Engineer: The target is a TfoX C-terminal domain-containing protein from Saccharospirillum.

Target sequence: MLIKKLKGLGPKSAQMLLSIGIRSREDLERIGPVRAYALLQQEQPATTSLNLLYAMVGALENRHWASITHEEKARLLMELESYKELNSVLKDSDPDAQL

Starting nanobody, numbered sequentially along the chain: DVQLVESGGGLVQAGGSLGLSCAASGTIYRVNLMGWYRQAPGKQREMVATSVSSGRTNYADSAKGRFTISRDNAKNTVYLQMNSLKPEDTAVYYCNYVEQDRSRNFGSYWGQGTQVTVSS

Predicted complex (target, then binder):
């Protein structure tokens, strides 16, 4: 399914996501909203807001972004911080290593 | 996919101690982050302690000096030793596992939680 067809995402969001290689719902599910947001924030900081993170989560769950609860937002922000911490460690080691 | 099994919660007197454990199973990546989070009734979930598989740890101010996170990488298990417990430590404690796979995809998994109740 095309990104612009998802609930709460439109042509502007689709263009932003395309710039980081996300063309479809399937791409967004695979990469995940947290990583997608982190990549966009790094590449397009002036146009990337937390509302886009919530919109991506809502789109994958077929929910209006305004229905994302305060608790869910807090959890997403915690996951974003964990992603950043893990990503910094991966830059210092072999990212393909698996136990 | 990763499955998490938490254990060790229960009822304890103020000033007492509890140890929590969380075992991760499934496809486990060598570089991962595991952590403990808690949620008291009517409050937002908050970080308690995190441990990167390479050894780096982080603690919330409320846990520092009283709680110790440790891990056994061979068992993919993280532990939280909680000492000098206070009634305000009463919460459901959740385990979280995060990873970035070979294709740089981010994964985040949560346990079902274990109740810790500290009575005065």
């Amino acid at each position: 399914m095309l990104i612009k067809k998802l609930k709460g995402l439109g042509p502007k969001s689709a263009q932003m996501l395309l710039s980081i290689g996300i063309r479809s719902r399937e791409d967004l599910e695979r990469i995940g909203p947290v990583r997608a947001y982190a990549l966009l924030q790094q590449e397009q900081p002036a146009t990337t807001s937390l509302n886009l993170l919530y919109a991506m989560v809502g789109a994958l769950e077929n929910r209006h972004w305004a229905s994302i609860t305060h608790e869910e937002k807090a959890r997403l922000l915690m996951e974003l911080e964990s992603y950043k911490e893990l990503n910094s460690v991966l830059k210092d080691s072999d990212p393909d290593a698996q136990l | 996919d990763v499955q998490l099994v938490e254990s060790g919660g229960g009822l304890v007197q103020a000033g007492g101690s509890l140890g929590l454990s969380c075992a991760a199973s499934g496809t486990i990546y060598r570089v991962n982050l595991m952590g403990w989070y808690r949620q008291a009734p009517g409050k937002q979930r908050e970080m308690v302690a995190t441990s990167v598989s390479s050894g780096r740890t982080n603690y919330a101010d409320s846990a520092k000096g009283r709680f110790t996170i440790s891990r056994d990488n061979a068992k993919n298990t993280v532990y939280l030793q909680m000492n000098s417990l206070k009634p305000e430590d009463t919460a459901v404690y959740y385990c979280n596992y995060v990873e970035q796979d070979r294709s740089r995809n981010f994964g985040s998994y949560w346990g079902q939680g274990t109740q810790v109740t500290v009575s005065s």

Analyst: Every structure and binding outcome here is a computed prediction, not a measurement.

Engineer: Does the binder edit Q100L, in CDR3, retain, exceed or fall short of the starting design's binding?

Analyst: It is predicted to exceed it, and becomes the baseline. Glutamine rests against only target L90, while leucine also reaches Y83, L86 and N87. A nonpolar side chain probably suits this largely hydrophobic stretch of helix.

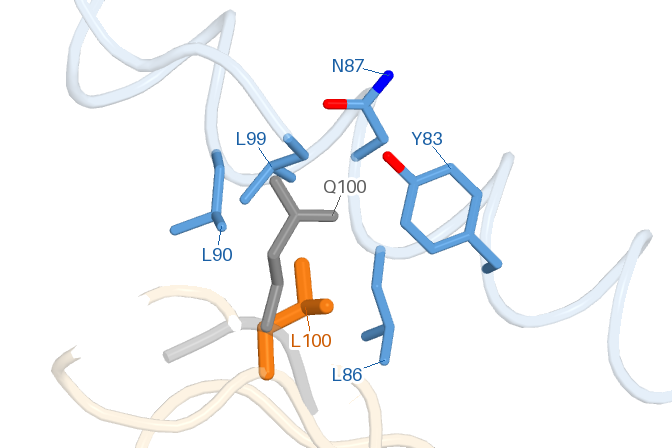
Q100L, with the old side chain gray, the new one orange, and target residues including Y83, L86, N87 and L90 blue. These views use one predicted model apiece and draw its polar contacts as dashes; the text follows the consensus of the predictions, so the two can differ.

Engineer: True or false: S108R, in CDR3, binds less tightly than the baseline.

Analyst: True, predicted binding is far weaker. Serine hydrogen-bonds to target E79. Arginine might seem a natural partner for that acid, but the variant cannot be placed reliably, perhaps because the site needs something small.

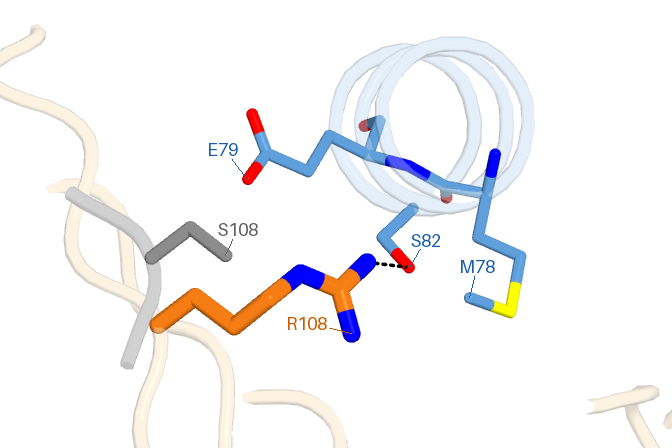
S108R beside target M78, E79 and S82.

Engineer: Is L33F, in CDR1, a poorer binder?

Analyst: Yes, it is modelled as poorer. Both side chains touch target S82, E85 and L86, and binder R45 gains a salt bridge to target E71, so the contacts don't explain the loss.

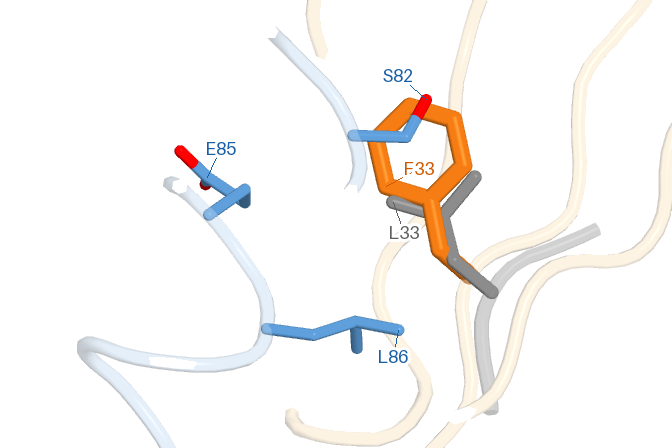
L33F beside target S82, E85 and L86.

Engineer: Do N58F in CDR2 and R104E in CDR3 make a stronger or weaker binder?

Analyst: Weaker, by prediction. In the baseline, binder N58 hydrogen-bonds to target E85, while binder R104 makes a backbone hydrogen bond to target R35 and lies against R35, L90, A97 and L99. The variant's placement is uncertain, and neither edit can be singled out.

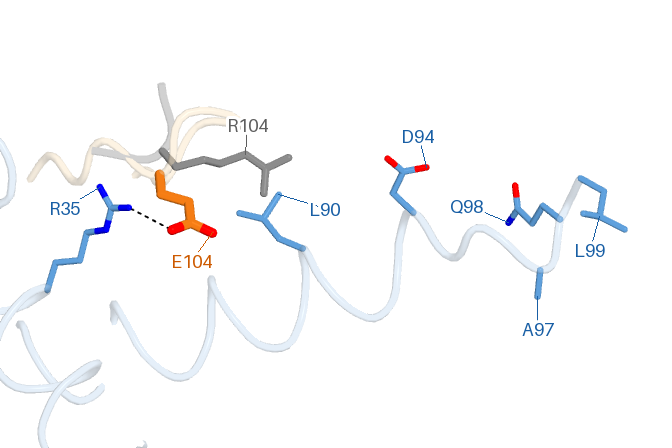
R104E near target R35, L90, A97 and L99.

Engineer: Will L33Q, with V98I in CDR3, let the binder engage more strongly?

Analyst: No, less strongly in the model. Glutamine hydrogen-bonds to target S82 and keeps L86 but loses E85. Isoleucine adds target E79 to valine's contacts with S82 and L86. Further contacts appear elsewhere, so the cause of the decline is unclear.

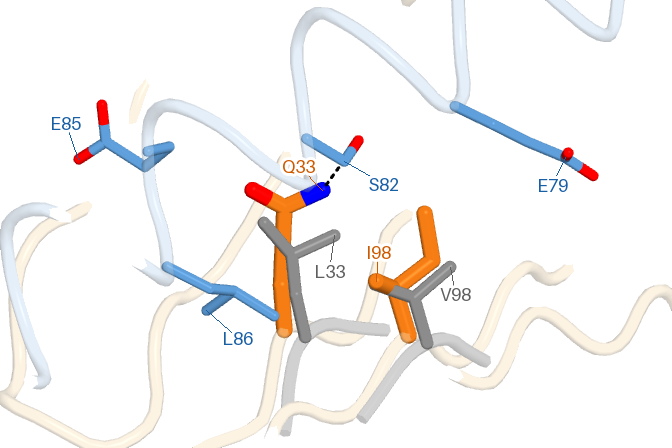
L33Q and V98I with target E79, S82, E85 and L86.

Engineer: Are N32I in CDR1 and N96L in CDR3 a gain-of-affinity pair?

Analyst: No, computed affinity falls sharply. Binder N32 only grazes target L86, as binder N96 does target S82. No dependable bound structure emerges to show what the replacements do.

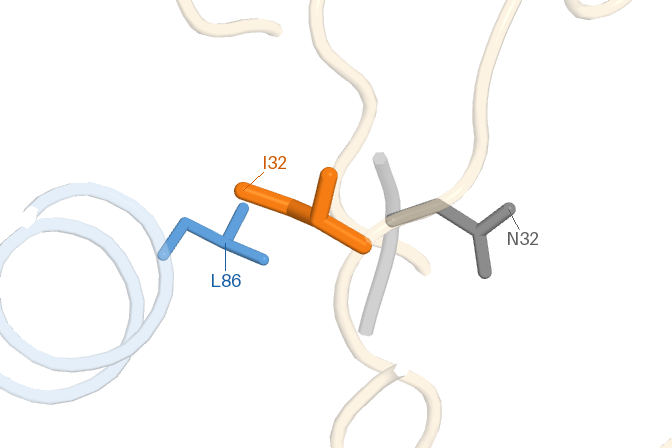
N32I near target L86, with the variant overlaid on the baseline's pose.

Engineer: How does L100Y with F106V, both in CDR3, measure up to the baseline?

Analyst: Its predicted binding falls far short. Binder L100 sits against the target helix from Y83 to L90, and binder F106 meets target V34, E79 and Y83. Reshaping both may spoil the fit around Y83, though the variant has no trustworthy pose.

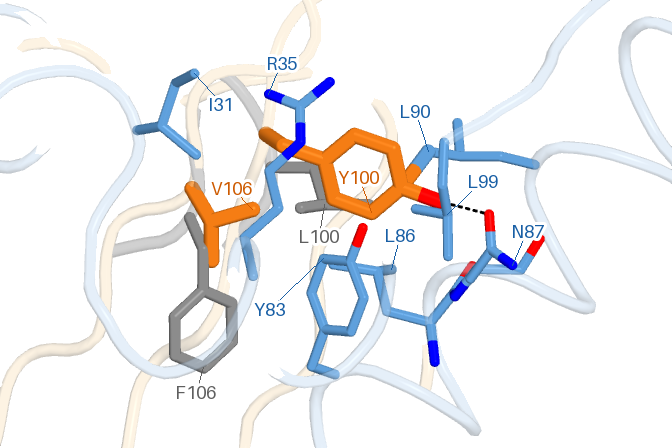
L100Y and F106V near target R35, Y83, L86 and L90.

Engineer: True or false: R56Q in CDR2, together with S108D, loosens binding.

Analyst: True, and greatly, according to the prediction. The variant's position is unresolved, but glutamine cannot keep binder R56's salt bridge to target E85, and aspartate puts a negative charge where serine bonds to target E79. Either could be costly against these acids.

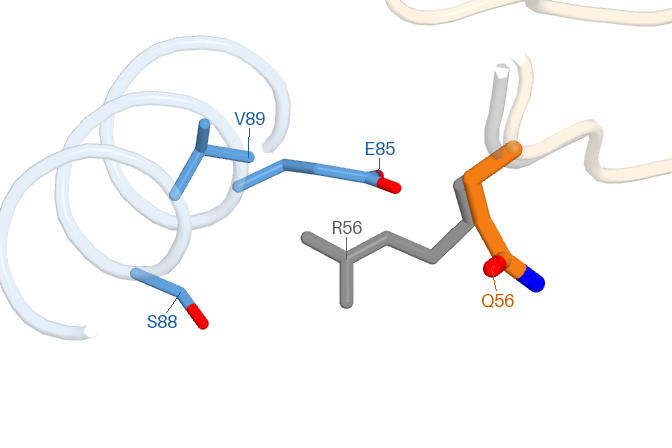
R56Q near target E85, S88 and V89, with the variant overlaid on the baseline's pose.

Engineer: Is the variant with V98L and L100V a poorer binder?

Analyst: Yes, it is expected to be much poorer. Binder V98 touches target S82 and L86, and binder L100 shares L86. Enlarging one while shortening the other may upset their fit along the helix, but there is no reliable pose to confirm it.

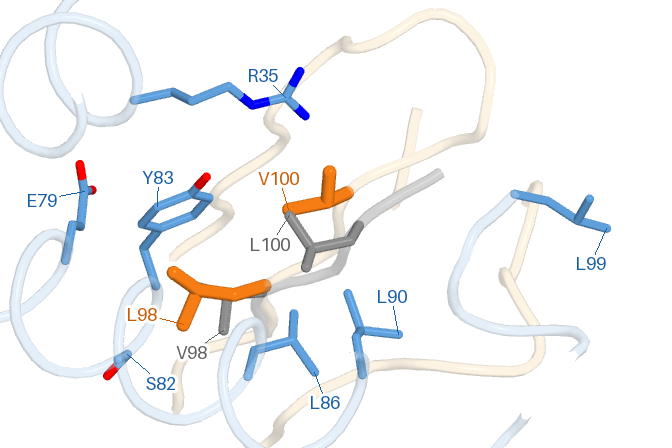
V98L and L100V with target S82, Y83, L86 and L90.

Engineer: Stronger or weaker with E99Q and R104G, both in CDR3?

Analyst: Stronger in the prediction, and both join the baseline. Binder position 99 just brushes target L86 either way. Glycine gives up arginine's side-chain contacts but keeps the backbone hydrogen bond to target R35, and binder V31 gains target V89. The arginine side chain thus looks dispensable, though either edit could supply the gain.

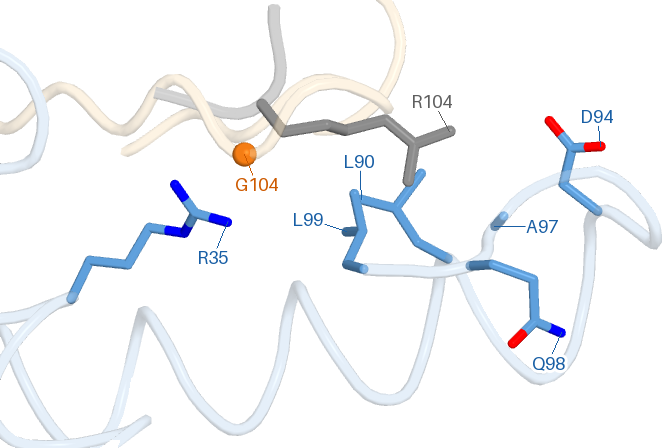
R104G near target R35, L90, A97 and L99.

Engineer: Will R30H in CDR1, with F106P, make the binder engage more strongly?

Analyst: No, modelled binding is far weaker. Binder position 30 has no lasting contact before or after. Proline keeps target Y83 but loses V34 and E79. Binder R102 also loses a salt bridge to target D94, and binder W110 its hydrogen bond to target E79. Proline's small, rigid ring is the likelier cause.

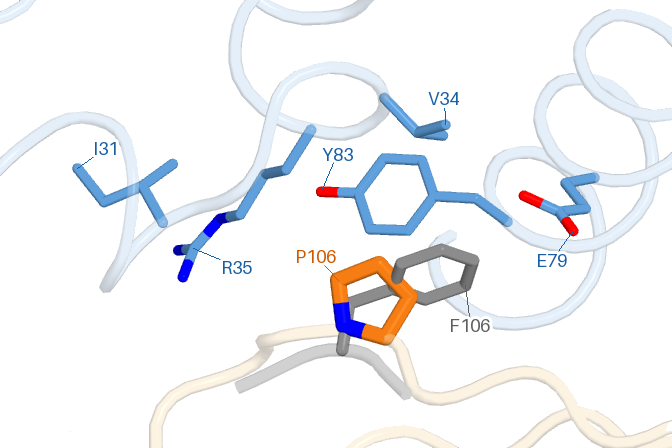
F106P beside target V34, E79 and Y83.

Engineer: Does N96F with V98A bring a gain of affinity?

Analyst: Yes, predicted affinity improves, and both edits carry forward. Binder N96 has no stable contact in the outgoing baseline, whereas phenylalanine lies against target E79 and S82. Alanine only skims valine's partners, target S82 and L86, and binder L33 loses S82. Shrinking one side chain may make room for the neighbouring ring, but neither edit is tested alone.

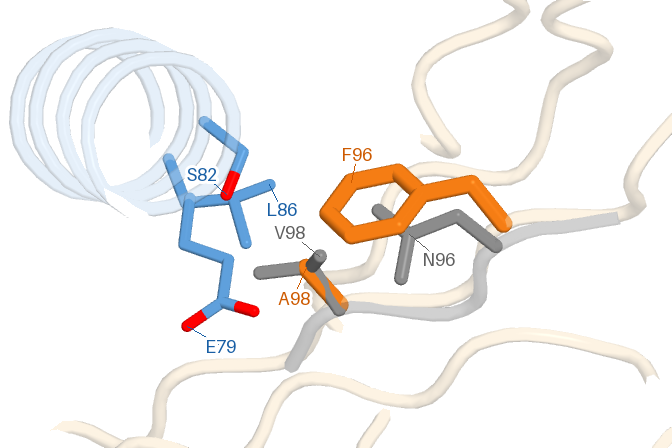
N96F and V98A with target E79, S82 and L86.

Engineer: Does F106V alone retain, exceed or fall short of the baseline's binding?

Analyst: It falls far short in the model. Valine still touches target V34 and Y83, and adds E79. However, binder F96 loses target E79, and binder W110 loses both target R75 and its hydrogen bond to E79. A new bond from binder N105 to the backbone of target R30 apparently cannot compensate. The aromatic ring may hold the surrounding interface in place.

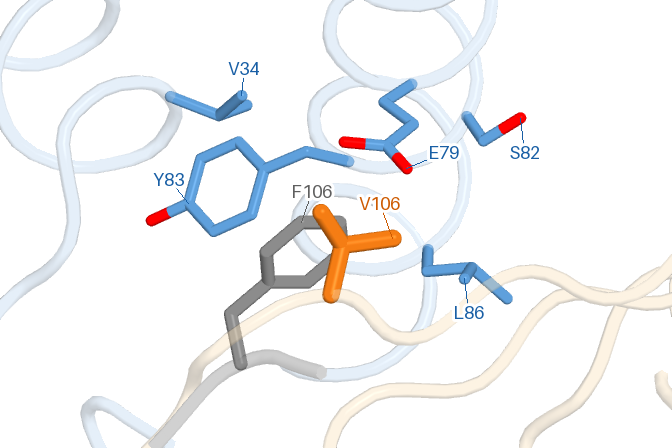
F106V beside target V34, E79 and Y83.

Engineer: True or false: L33I binds less tightly.

Analyst: False, computed binding is roughly equal, and the baseline keeps leucine. Both isomers contact target L86, consistent with their similar size and hydrophobicity.

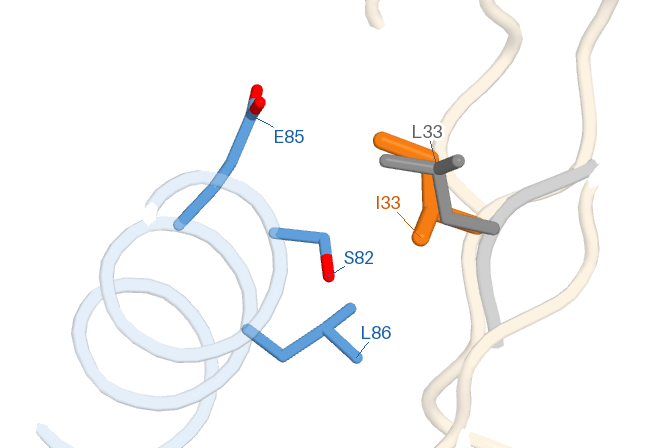
L33I beside target S82, E85 and L86.

Engineer: Does L100F make a poorer binder?

Analyst: Yes, far poorer by prediction. Phenylalanine meets the same target residues as leucine, Y83, L86, N87 and L90. Binder F106 gains target S82, but binder V31 loses target L86 and V89. The bulkier ring may nudge CDR1 away from the helix.

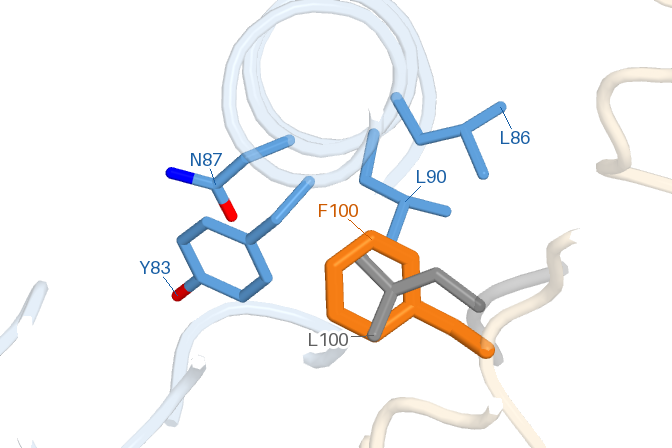
L100F with target Y83, L86, N87 and L90.

Engineer: Is the variant with R102Q and G104K, both in CDR3, stronger or weaker?

Analyst: Neither, it is predicted to be about on par, so the baseline stands. Binder position 102 stays at the fringe of target L90 and D94. Lysine keeps the backbone bond to target R35, leans on R35, L90 and Q98, and hydrogen-bonds to N87 and the Q98 backbone. The cost of ordering a flexible side chain may offset those additions.

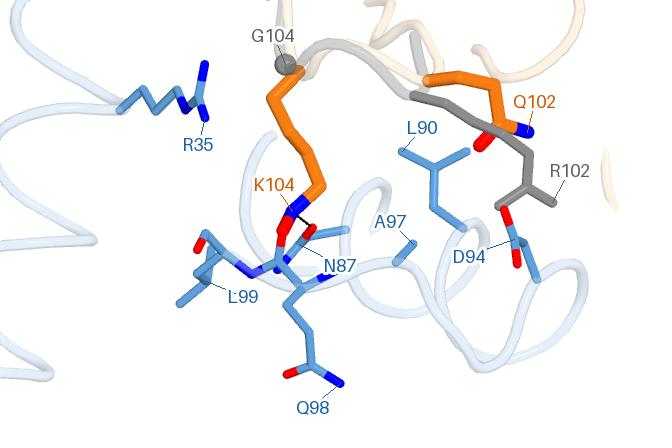
R102Q and G104K near target R35, N87, L90, D94 and Q98.

Engineer: Which design is best overall?

Analyst: The one carrying N96F, V98A, E99Q, Q100L and R104G. It is predicted to bind far better than the start, with moderate confidence in its interface.

Final sequence: DVQLVESGGGLVQAGGSLGLSCAASGTIYRVNLMGWYRQAPGKQREMVATSVSSGRTNYADSAKGRFTISRDNAKNTVYLQMNSLKPEDTAVYYCFYAQLDRSGNFGSYWGQGTQVTVSS

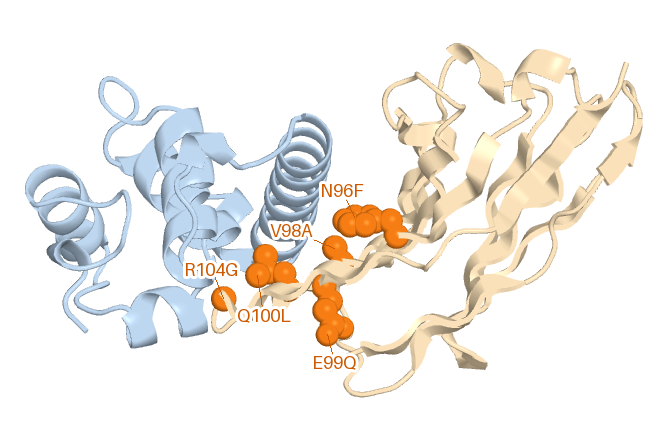
The final complex, with the target pale blue, the binder pale orange, and side chains that differ from the start as orange spheres.

Engineer: What does this target want from a binder?

Analyst: The predictions favor well-sized hydrophobic side chains along its helical face. Binder L100 covers target Y83, L86, N87 and L90, and aromatic F106 meets target V34 and Y83. Binder V31 and a leucine or isoleucine at 33 cover target L86, while binder F96, paired with a small A98, reaches target E79 and S82.

Polar contacts surround these. Binder S108 and W110 hydrogen-bond to target E79, binder R56 pairs with target E85, and binder position 104 needs only glycine for its backbone bond to target R35. In the framework, the unedited Y37 and R45 rest on target M78, and binder Q44 bonds to target H70.

The predictions argue against phenylalanine at binder position 33 or 100, valine at 106 and arginine at 108. Paired edits also cast doubt on proline at 106, acids at 104 or 108, and larger residues at 98. They appear to reward fit more than extra contacts.